# A minibinder for a helical surface of ketosteroid isomerase

Covering hydrophobic side chains is harder when charged ones lie beside them, because a charge that loses its water needs another polar partner. This site on bacterial ketosteroid isomerase poses that problem: methionine, leucine, valine and phenylalanine share the surface with carboxylates and exposed backbone. A 68-residue minibinder faces it with helices 2 and 3.

Target sequence: MRPMDQQTGIAENKQVVLDFYAAGERGDMDSCLALLADDVTWTNIGTTRFSGTYAGKQAVVEQLLGPLFGLLKEGIASTLESLVAEGDMVVALTRGRAETLDGRPYNNSYCQVMRIRNGQIAAVREYFDTALTNDVFGPG

Starting binder sequence: PALSEEEQRQFIEDFLAEAEEVFADDSDSEEARKRRRSIWNRFFGAAQLLEPEAFRELFRRLMEIARR

This is the structural model for those sequences.
């Protein structure tokens, strides 16, 4: 029986995700990016202009984060509301606060399903309010 | 892109000089955190100004500075 080993592994996986959000909160994006595996996949659901699968850390930075944060004054301030974990998967429920360059609020709600591998985030599948995204940034 | 090739090189040089100054401050004050966040937000925004190759070069060099 391995309930202690499973719980230890789950706690470690949750800590990776907690460290990711804590680094973001303190402005330490290099630590956030270091917690992503080099071969991370990031999938945003839906058909918005930011939807799709970005394969590899370079693609996430160049094709997702750059275009999105380039439309915002100071990125997205995330509030972590809860975590649930099972095995190598951690699910984070968060709320974002952001403002577009012309002062419009962009306050989405997120469910981020993350697979953890070797102390890093290897996959993210992100669910969010796509109607809000299209309303603020235009359809994809 | 919004910038000519020469303007992109100058942008990159100026940006990295500022980033080196900002990241040399290893304090955990709220002001230092804001300055680091501002550098990263402006880095991501540079994707709109730079050719893809120049943006990748900026990213590589910024990560090198931030990891020191």
């Amino acid at each position: 029986m391995r309930p202690m080993d499973q719980q230890t592994g789950i706690a470690e996986n949750k800590q990776v995700v907690l460290d990711f959000y804590a680094a973001g909160e303190r402005g330490d994006m290099d630590s956030c990016l270091a917690l992503l595996a080099d071969d991370v996949t990031w999938t945003n659901i839906g058909t918005t202009r930011f939807s799709g699968t970005y394969a590899g850390k370079q693609a996430v930075v160049e094709q997702l984060l750059g275009p999105l944060f380039g439309l915002l004054k100071e990125g997205i301030a995330s509030t972590l509301e809860s975590l649930v974990a099972e095995g190598d998967m951690v699910v984070a429920l968060t709320r974002g606060r952001a403002e577009t360059l012309d002062g419009r609020p962009y306050n989405n709600s997120y469910c981020q399903v993350m697979r953890i591998r070797n102390g890093q985030i290897a996959a993210v599948r992100e669910y969010f309010d796509t109607a809000l995204t299209n309303d603020v940034f235009g359809p994809g | 892109p919004a910038l000519s090739e020469e303007e992109q090189r100058q942008f990159i040089e100026d940006f990295l000089a500022e980033a080196e100054e900002v990241f040399a401050d290893d304090s955990d004050s709220e002001e230092a955190r804001k300055r680091r966040r501002s550098i990263w937000n402006r880095f991501f925004g540079a994707a709109q100004l730079l050719e893809p190759e120049a943006f990748r070069e900026l990213f590589r060099r910024l990560m090198e500075i931030a990891r020191r």

All structures and effects on binding described here come from computation rather than measurement. Each variant is made from and compared with the template, the best design up to that point.

## The loop contact of helix 2 and the face of helix 3

The variant p.Asn41Leu + p.Phe59Leu is a poorer predicted binder than the starting design. On helix 2, Asn41 hydrogen-bonds to the backbone of target Glu74; leucine still lies against that residue but has no amide to make the bond. On helix 3, Phe59 reaches target Leu33, Gln58 and Val61, whereas leucine reaches only Val61. Binder Arg37 also loses its bond to the backbone of target Glu25. The lost hydrogen bonds may explain the cost, though neither replacement is tested alone.

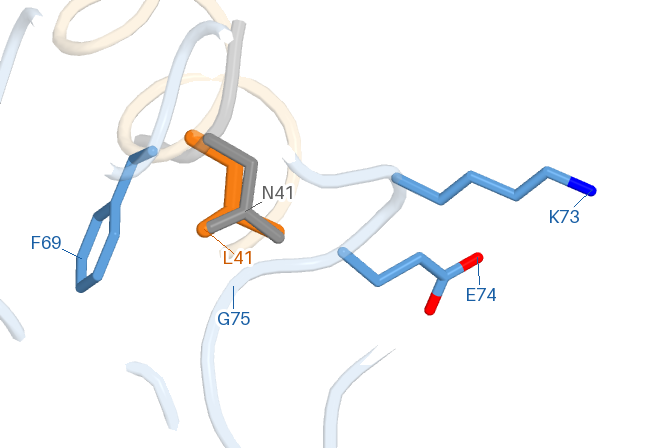
The p.Asn41Leu replacement, with the old side chain gray, the new one orange, and target Phe69, Lys73, Glu74 and Gly75 blue. In every panel, a dashed line is a polar contact in that particular model; the text counts only contacts that most of the models share.

At the same positions, p.Asn41Val + p.Phe59Ile is computed to be strongly unfavorable. The binder cannot be placed reliably, so there are no new contacts to interpret. Valine lacks the amide of Asn41, and both new side chains branch at the beta carbon, which may fit these helical sites poorly.

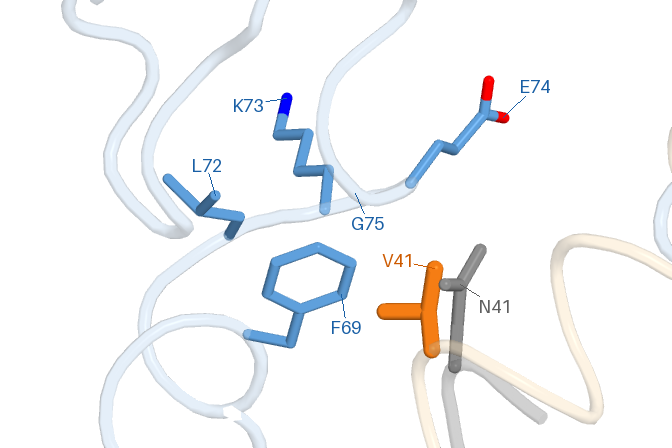
The p.Asn41Val replacement beside target Phe69, Leu72, Lys73, Glu74 and Gly75.

## The acidic rim and the middle of helix 2

The pair p.Arg36His + p.Arg56Glu is expected to hurt. Arg56, on helix 3, rests on target Gln58 and forms a salt bridge with target Glu62. Glutamate puts a negative charge beside that carboxylate, probably turning attraction into repulsion. On helix 2, His36 gives up arginine's light touch on target Arg26 and Gly27, while binder Arg33 and Arg37 lose contacts nearby.

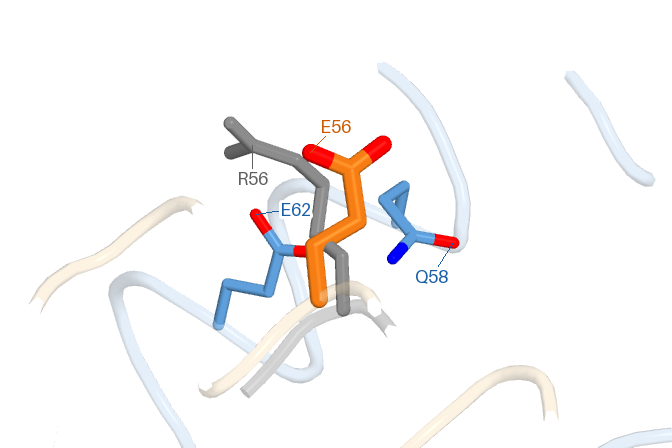
The p.Arg56Glu replacement opposite target Gln58 and Glu62.

With p.Arg36Tyr + p.Gly45Ala, the design is a poorer predicted binder. Tyrosine engages more than arginine did, lying on target Gly27 and Asp28 and hydrogen-bonding to Asp28 and Asp30. Binder Ala45, like glycine, only grazes target Gly70. However, the binder loses Arg33 packing on target Arg26, the Arg37 bond to target Glu25 and Arg56 packing on target Glu62. These losses may outweigh the local gain.

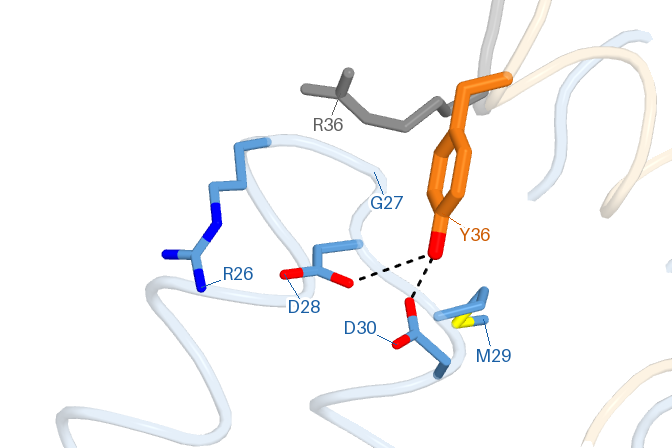
The p.Arg36Tyr replacement along target Arg26, Gly27, Asp28, Met29 and Asp30.

The combination p.Arg9Glu + p.Gly45Ala is computed to be favorable and becomes the template. Position 9, on helix 1, has no lasting target contact with either side chain. Ala45 now brushes target Gly66 and Phe69 as well as Gly70, and binder Arg36 gains a salt bridge to target Asp28. Alanine generally stabilizes a helix relative to glycine, but it was also present in the preceding variant, so its partner replacement evidently matters.

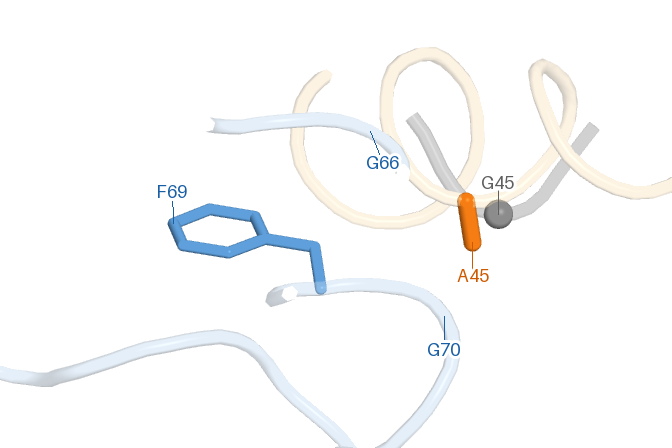
The p.Gly45Ala replacement facing target Gly66, Phe69 and Gly70.

Introducing p.Asp28Glu + p.Arg36Lys is expected to hurt. In the template, Arg36 bonds to the backbone of target Arg26, covers target Gly27 and pairs with target Asp28. Lysine keeps the charge but holds none of these contacts, suggesting that the broad guanidinium group matters. The replacement at binder loop position 28 removes a faint contact with target Arg26, and binder Arg37 again loses its backbone bond.

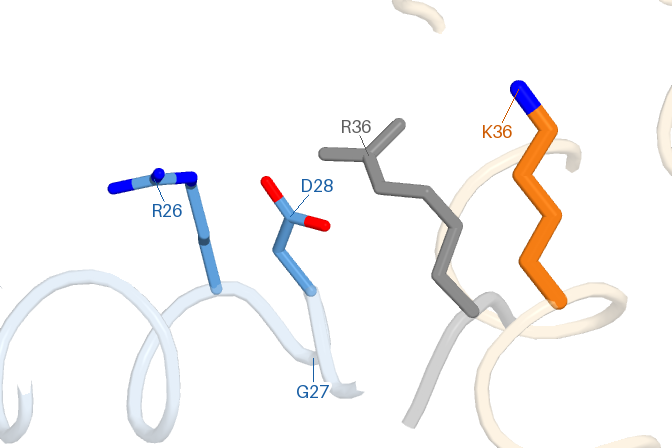
The p.Arg36Lys replacement near target Arg26, Gly27 and Asp28.

## Helix 3 packing and the flanks of helix 2

A better predicted binder results from p.Ser4Thr + p.Phe59Leu, and both replacements are carried forward. Loop position 4 makes no sustained target contact before or after. Leu59 only skims target Leu33 and Val61, where phenylalanine packed, and binder Trp40 and Phe43 lose some packing too. Meanwhile, binder Arg33 and Arg37 both gain salt bridges to target Glu25, which may more than compensate. Since Leu59 is tolerated here, p.Asn41Leu looks the likelier cause of the earlier decline, although the templates differ.

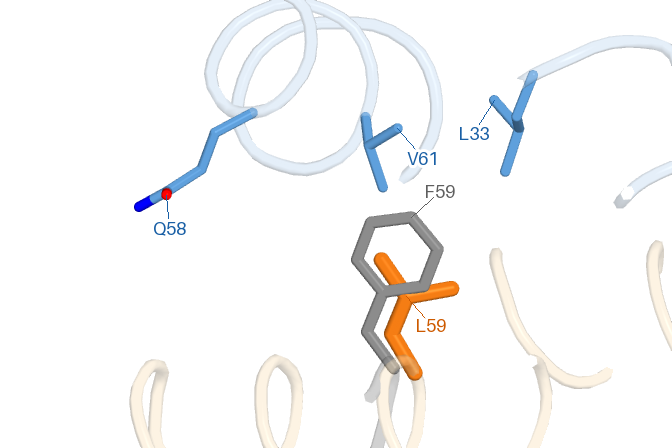
The p.Phe59Leu replacement with target Leu33, Gln58 and Val61.

The variant p.Asp28Asn + p.Ser38Gln is computed to be unfavorable. Little changes locally: binder residue 28 still grazes target Arg26, and Gln38 on helix 2 hydrogen-bonds to target Glu74 as serine did. Binder Trp40 regains contact with target Asp30, but the salt bridges to target Glu25 disappear and binder Asn41 leaves target Gly75. The cost therefore seems to be indirect.

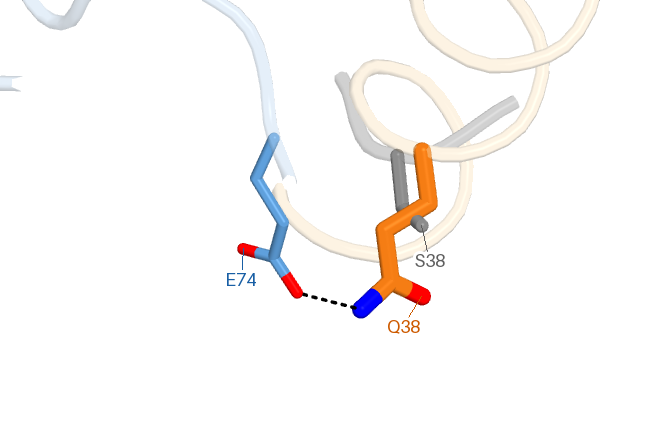
The p.Ser38Gln replacement next to target Glu74.

Together, p.Arg33Ser + p.Ala45Val give a much poorer predicted binder. Ser33 stays against target Arg26 and bonds to its backbone, but cannot replace arginine's salt bridge to target Glu25. Binder Arg37 loses its bridge as well. Val45 presses on target Gly70, which alanine only brushed, while binder Ser38 loses its bond to target Glu74. Lost charge pairing and added bulk could both contribute.

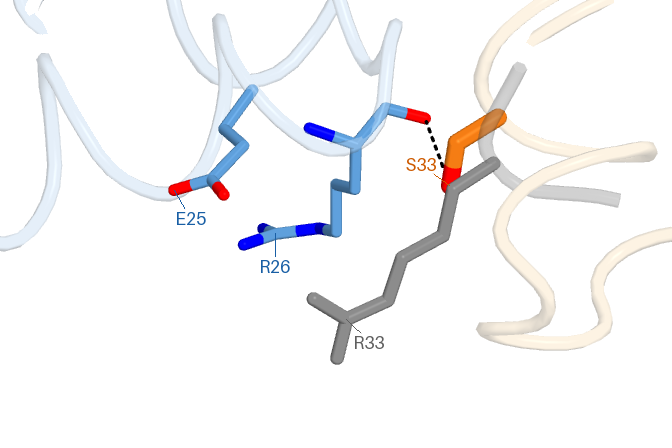
The p.Arg33Ser replacement beside target Glu25 and Arg26.

## The hydrophobic center

The pair p.Ala45Met + p.Phe55Tyr is expected to hurt considerably. Methionine extends beyond alanine's reach to pack against target Gly70 and Leu101. On helix 3, Phe55 covers target Val61 and Glu62, whereas tyrosine trades Val61 for Gly66. The binder shifts, gaining contacts through Arg37 and Trp40 but losing those of Arg33 and the backbone bond of Arg36. The larger side chains may not fit the original seating.

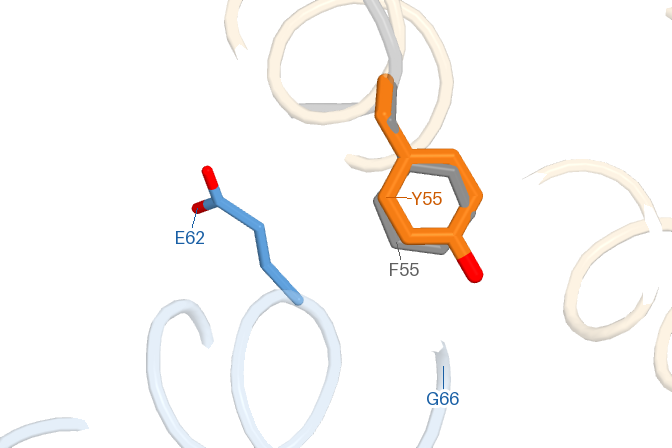
The p.Phe55Tyr replacement near target Glu62 and Gly66, with the old binder overlaid on the new pose.

The pair p.Phe44Ile + p.Met63Leu is expected to help, and this variant becomes the template. On helix 2, Ile44 keeps phenylalanine's contacts with target Leu65 and Phe69 but gives up Met29 and Val61. On helix 3, Leu63 lies against target Asp30 as methionine did. Binder Trp40 gains a bond to the backbone of target Gly27, and binder Ala45 and Gln48 settle onto target Phe69 and Gly66, respectively. A smaller residue 44 may let the helix seat better, despite losses that include the Arg36 salt bridge, but its effect is not isolated.

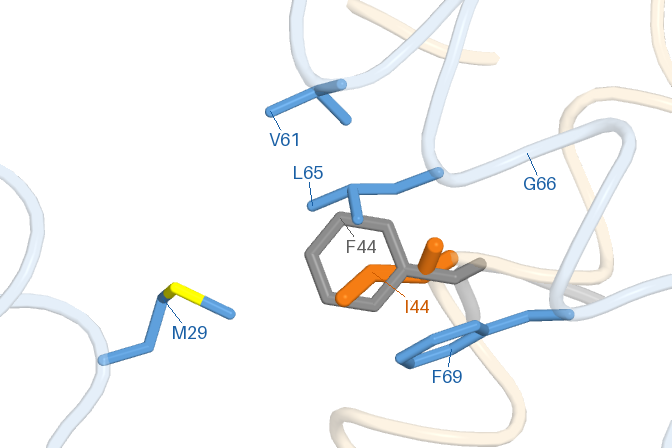
The p.Phe44Ile replacement among target Met29, Val61, Leu65, Gly66 and Phe69.

## Polar contacts around the center

The computed effect of p.Arg33Trp + p.Ser38Asn is strongly unfavorable. In the template, Arg33 pairs with target Glu25 and Ser38 bonds to target Glu74; the variant has no dependable binding geometry. As with serine at position 33, removing the positive charge is a plausible cause, though both tests include another replacement.

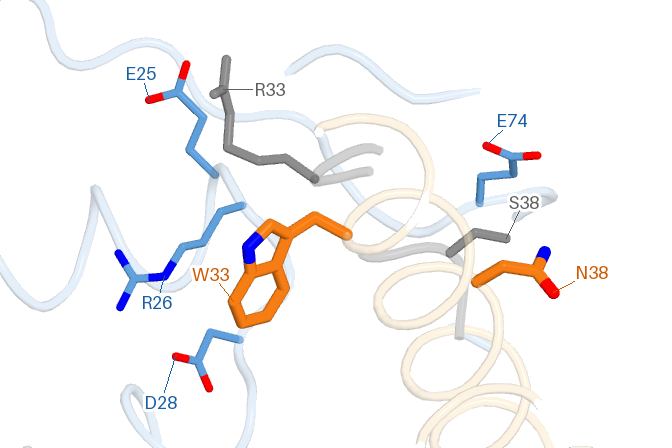
The p.Arg33Trp + p.Ser38Asn replacements with target Glu25, Arg26, Asp28 and Glu74.

The design carrying p.Asn41Thr + p.Arg56Ile is a far poorer predicted binder. Its placement is too uncertain to assign contacts. Threonine is polar but may be too short to reproduce the Asn41 bond to the backbone of target Glu74. Isoleucine can supply neither the hydrogen bond of Arg56 to target Gln58 nor its salt bridge to target Glu62.

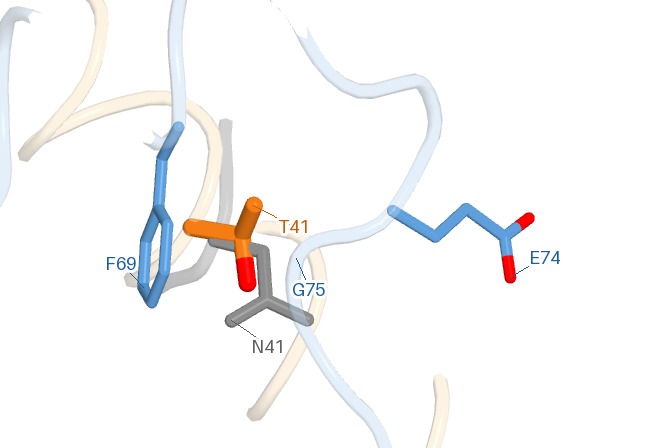
The p.Asn41Thr replacement near target Phe69, Glu74 and Gly75.

## Along the face of helix 2

Predicted binding is essentially unchanged by p.Ile44Leu + p.Ala45Gly, so the template stays. Leu44 adds target Met29 to the contacts with Leu65 and Phe69, while Gly45 loosens the packing on target Phe69. Binder Ala47 takes over from Gln48 against target Gly66, and binder Arg56 loses its bond to target Gln58. Gains and losses appear to cancel.

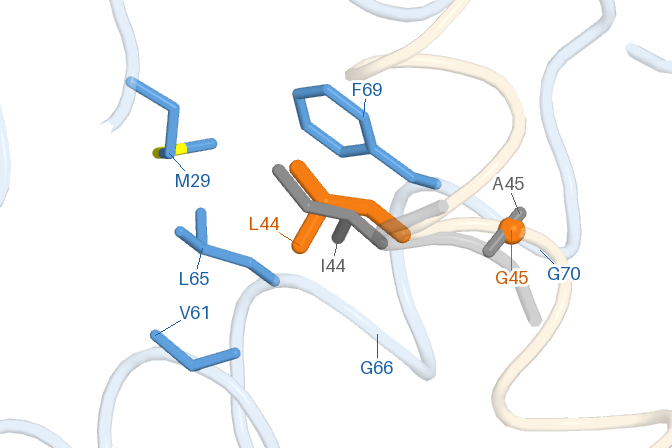
The p.Ile44Leu + p.Ala45Gly replacements facing target Met29, Leu65, Gly66, Phe69 and Gly70.

Making p.Glu30Ile + p.Arg36His is computed to be unfavorable. Ile30 removes a negative charge close to target Glu25 but forms no stable contact of its own. His36 still covers target Gly27, without arginine's bond to the backbone of target Arg26. That loss may outweigh any relief of repulsion, consistent with the other variants that replace Arg36.

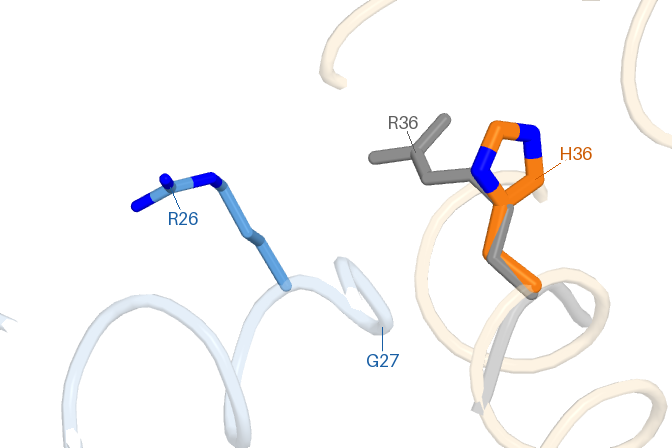
The p.Arg36His replacement beside target Arg26 and Gly27.

The combination p.Ser38Thr + p.Arg42Asn is expected to be roughly neutral and is not carried forward. Thr38 preserves serine's hydrogen bond to target Glu74 and adds packing against it. Asn42 gives up arginine's salt bridge to the same glutamate and only brushes target Lys73. The packing may compensate, or the bridge may contribute little.

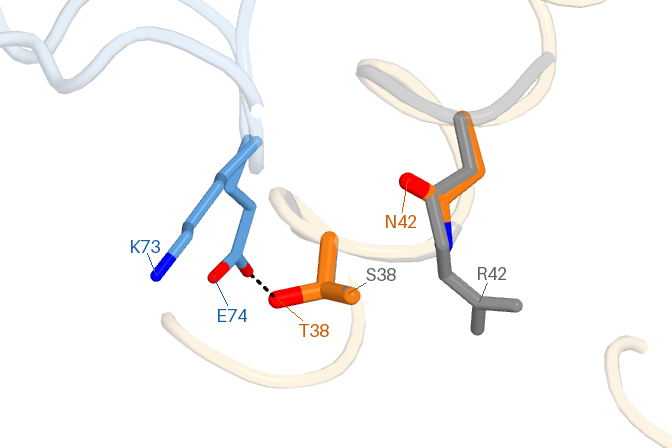
The p.Ser38Thr + p.Arg42Asn replacements near target Lys73 and Glu74.

## The whole interface

The best design carries p.Ser4Thr + p.Arg9Glu + p.Phe44Ile + p.Gly45Ala + p.Phe59Leu + p.Met63Leu. It is a far better predicted binder than the start, with a confidently modelled interface.

Final binder sequence: PALTEEEQEQFIEDFLAEAEEVFADDSDSEEARKRRRSIWNRFIAAAQLLEPEAFRELLRRLLEIARR

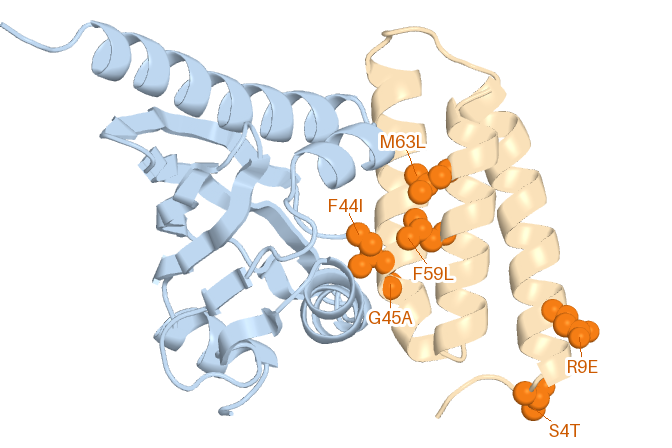
The final complex, with the target pale blue, the binder pale orange and side chains that differ from the start as orange spheres.

The predictions favor compact nonpolar side chains at the center: isoleucine or leucine at binder position 44 against target Leu65 and Phe69, and a small residue at 45. On helix 3, Phe55 covers target Val61, and leucine suffices at 59 and 63.

Around the center, they favor binder arginines at 33 and 37 for target Glu25 and at 56 for target Glu62, with binder Arg67 also pairing with target Asp30. Binder Arg36, Trp40 and Asn41 bond to the target backbone at Arg26, Gly27 and Glu74, respectively. A small hydroxyl side chain suits binder position 38, while Arg42 appears replaceable.

Because replacements come in pairs, individual preferences remain inferences. Within that limit, the predictions argue against replacing binder Arg33, Arg36, Asn41 or Arg56, placing an acid beside target Glu62, or adding bulk beyond alanine at binder position 45. Extra local packing seems a poor trade when it displaces the surrounding polar contacts.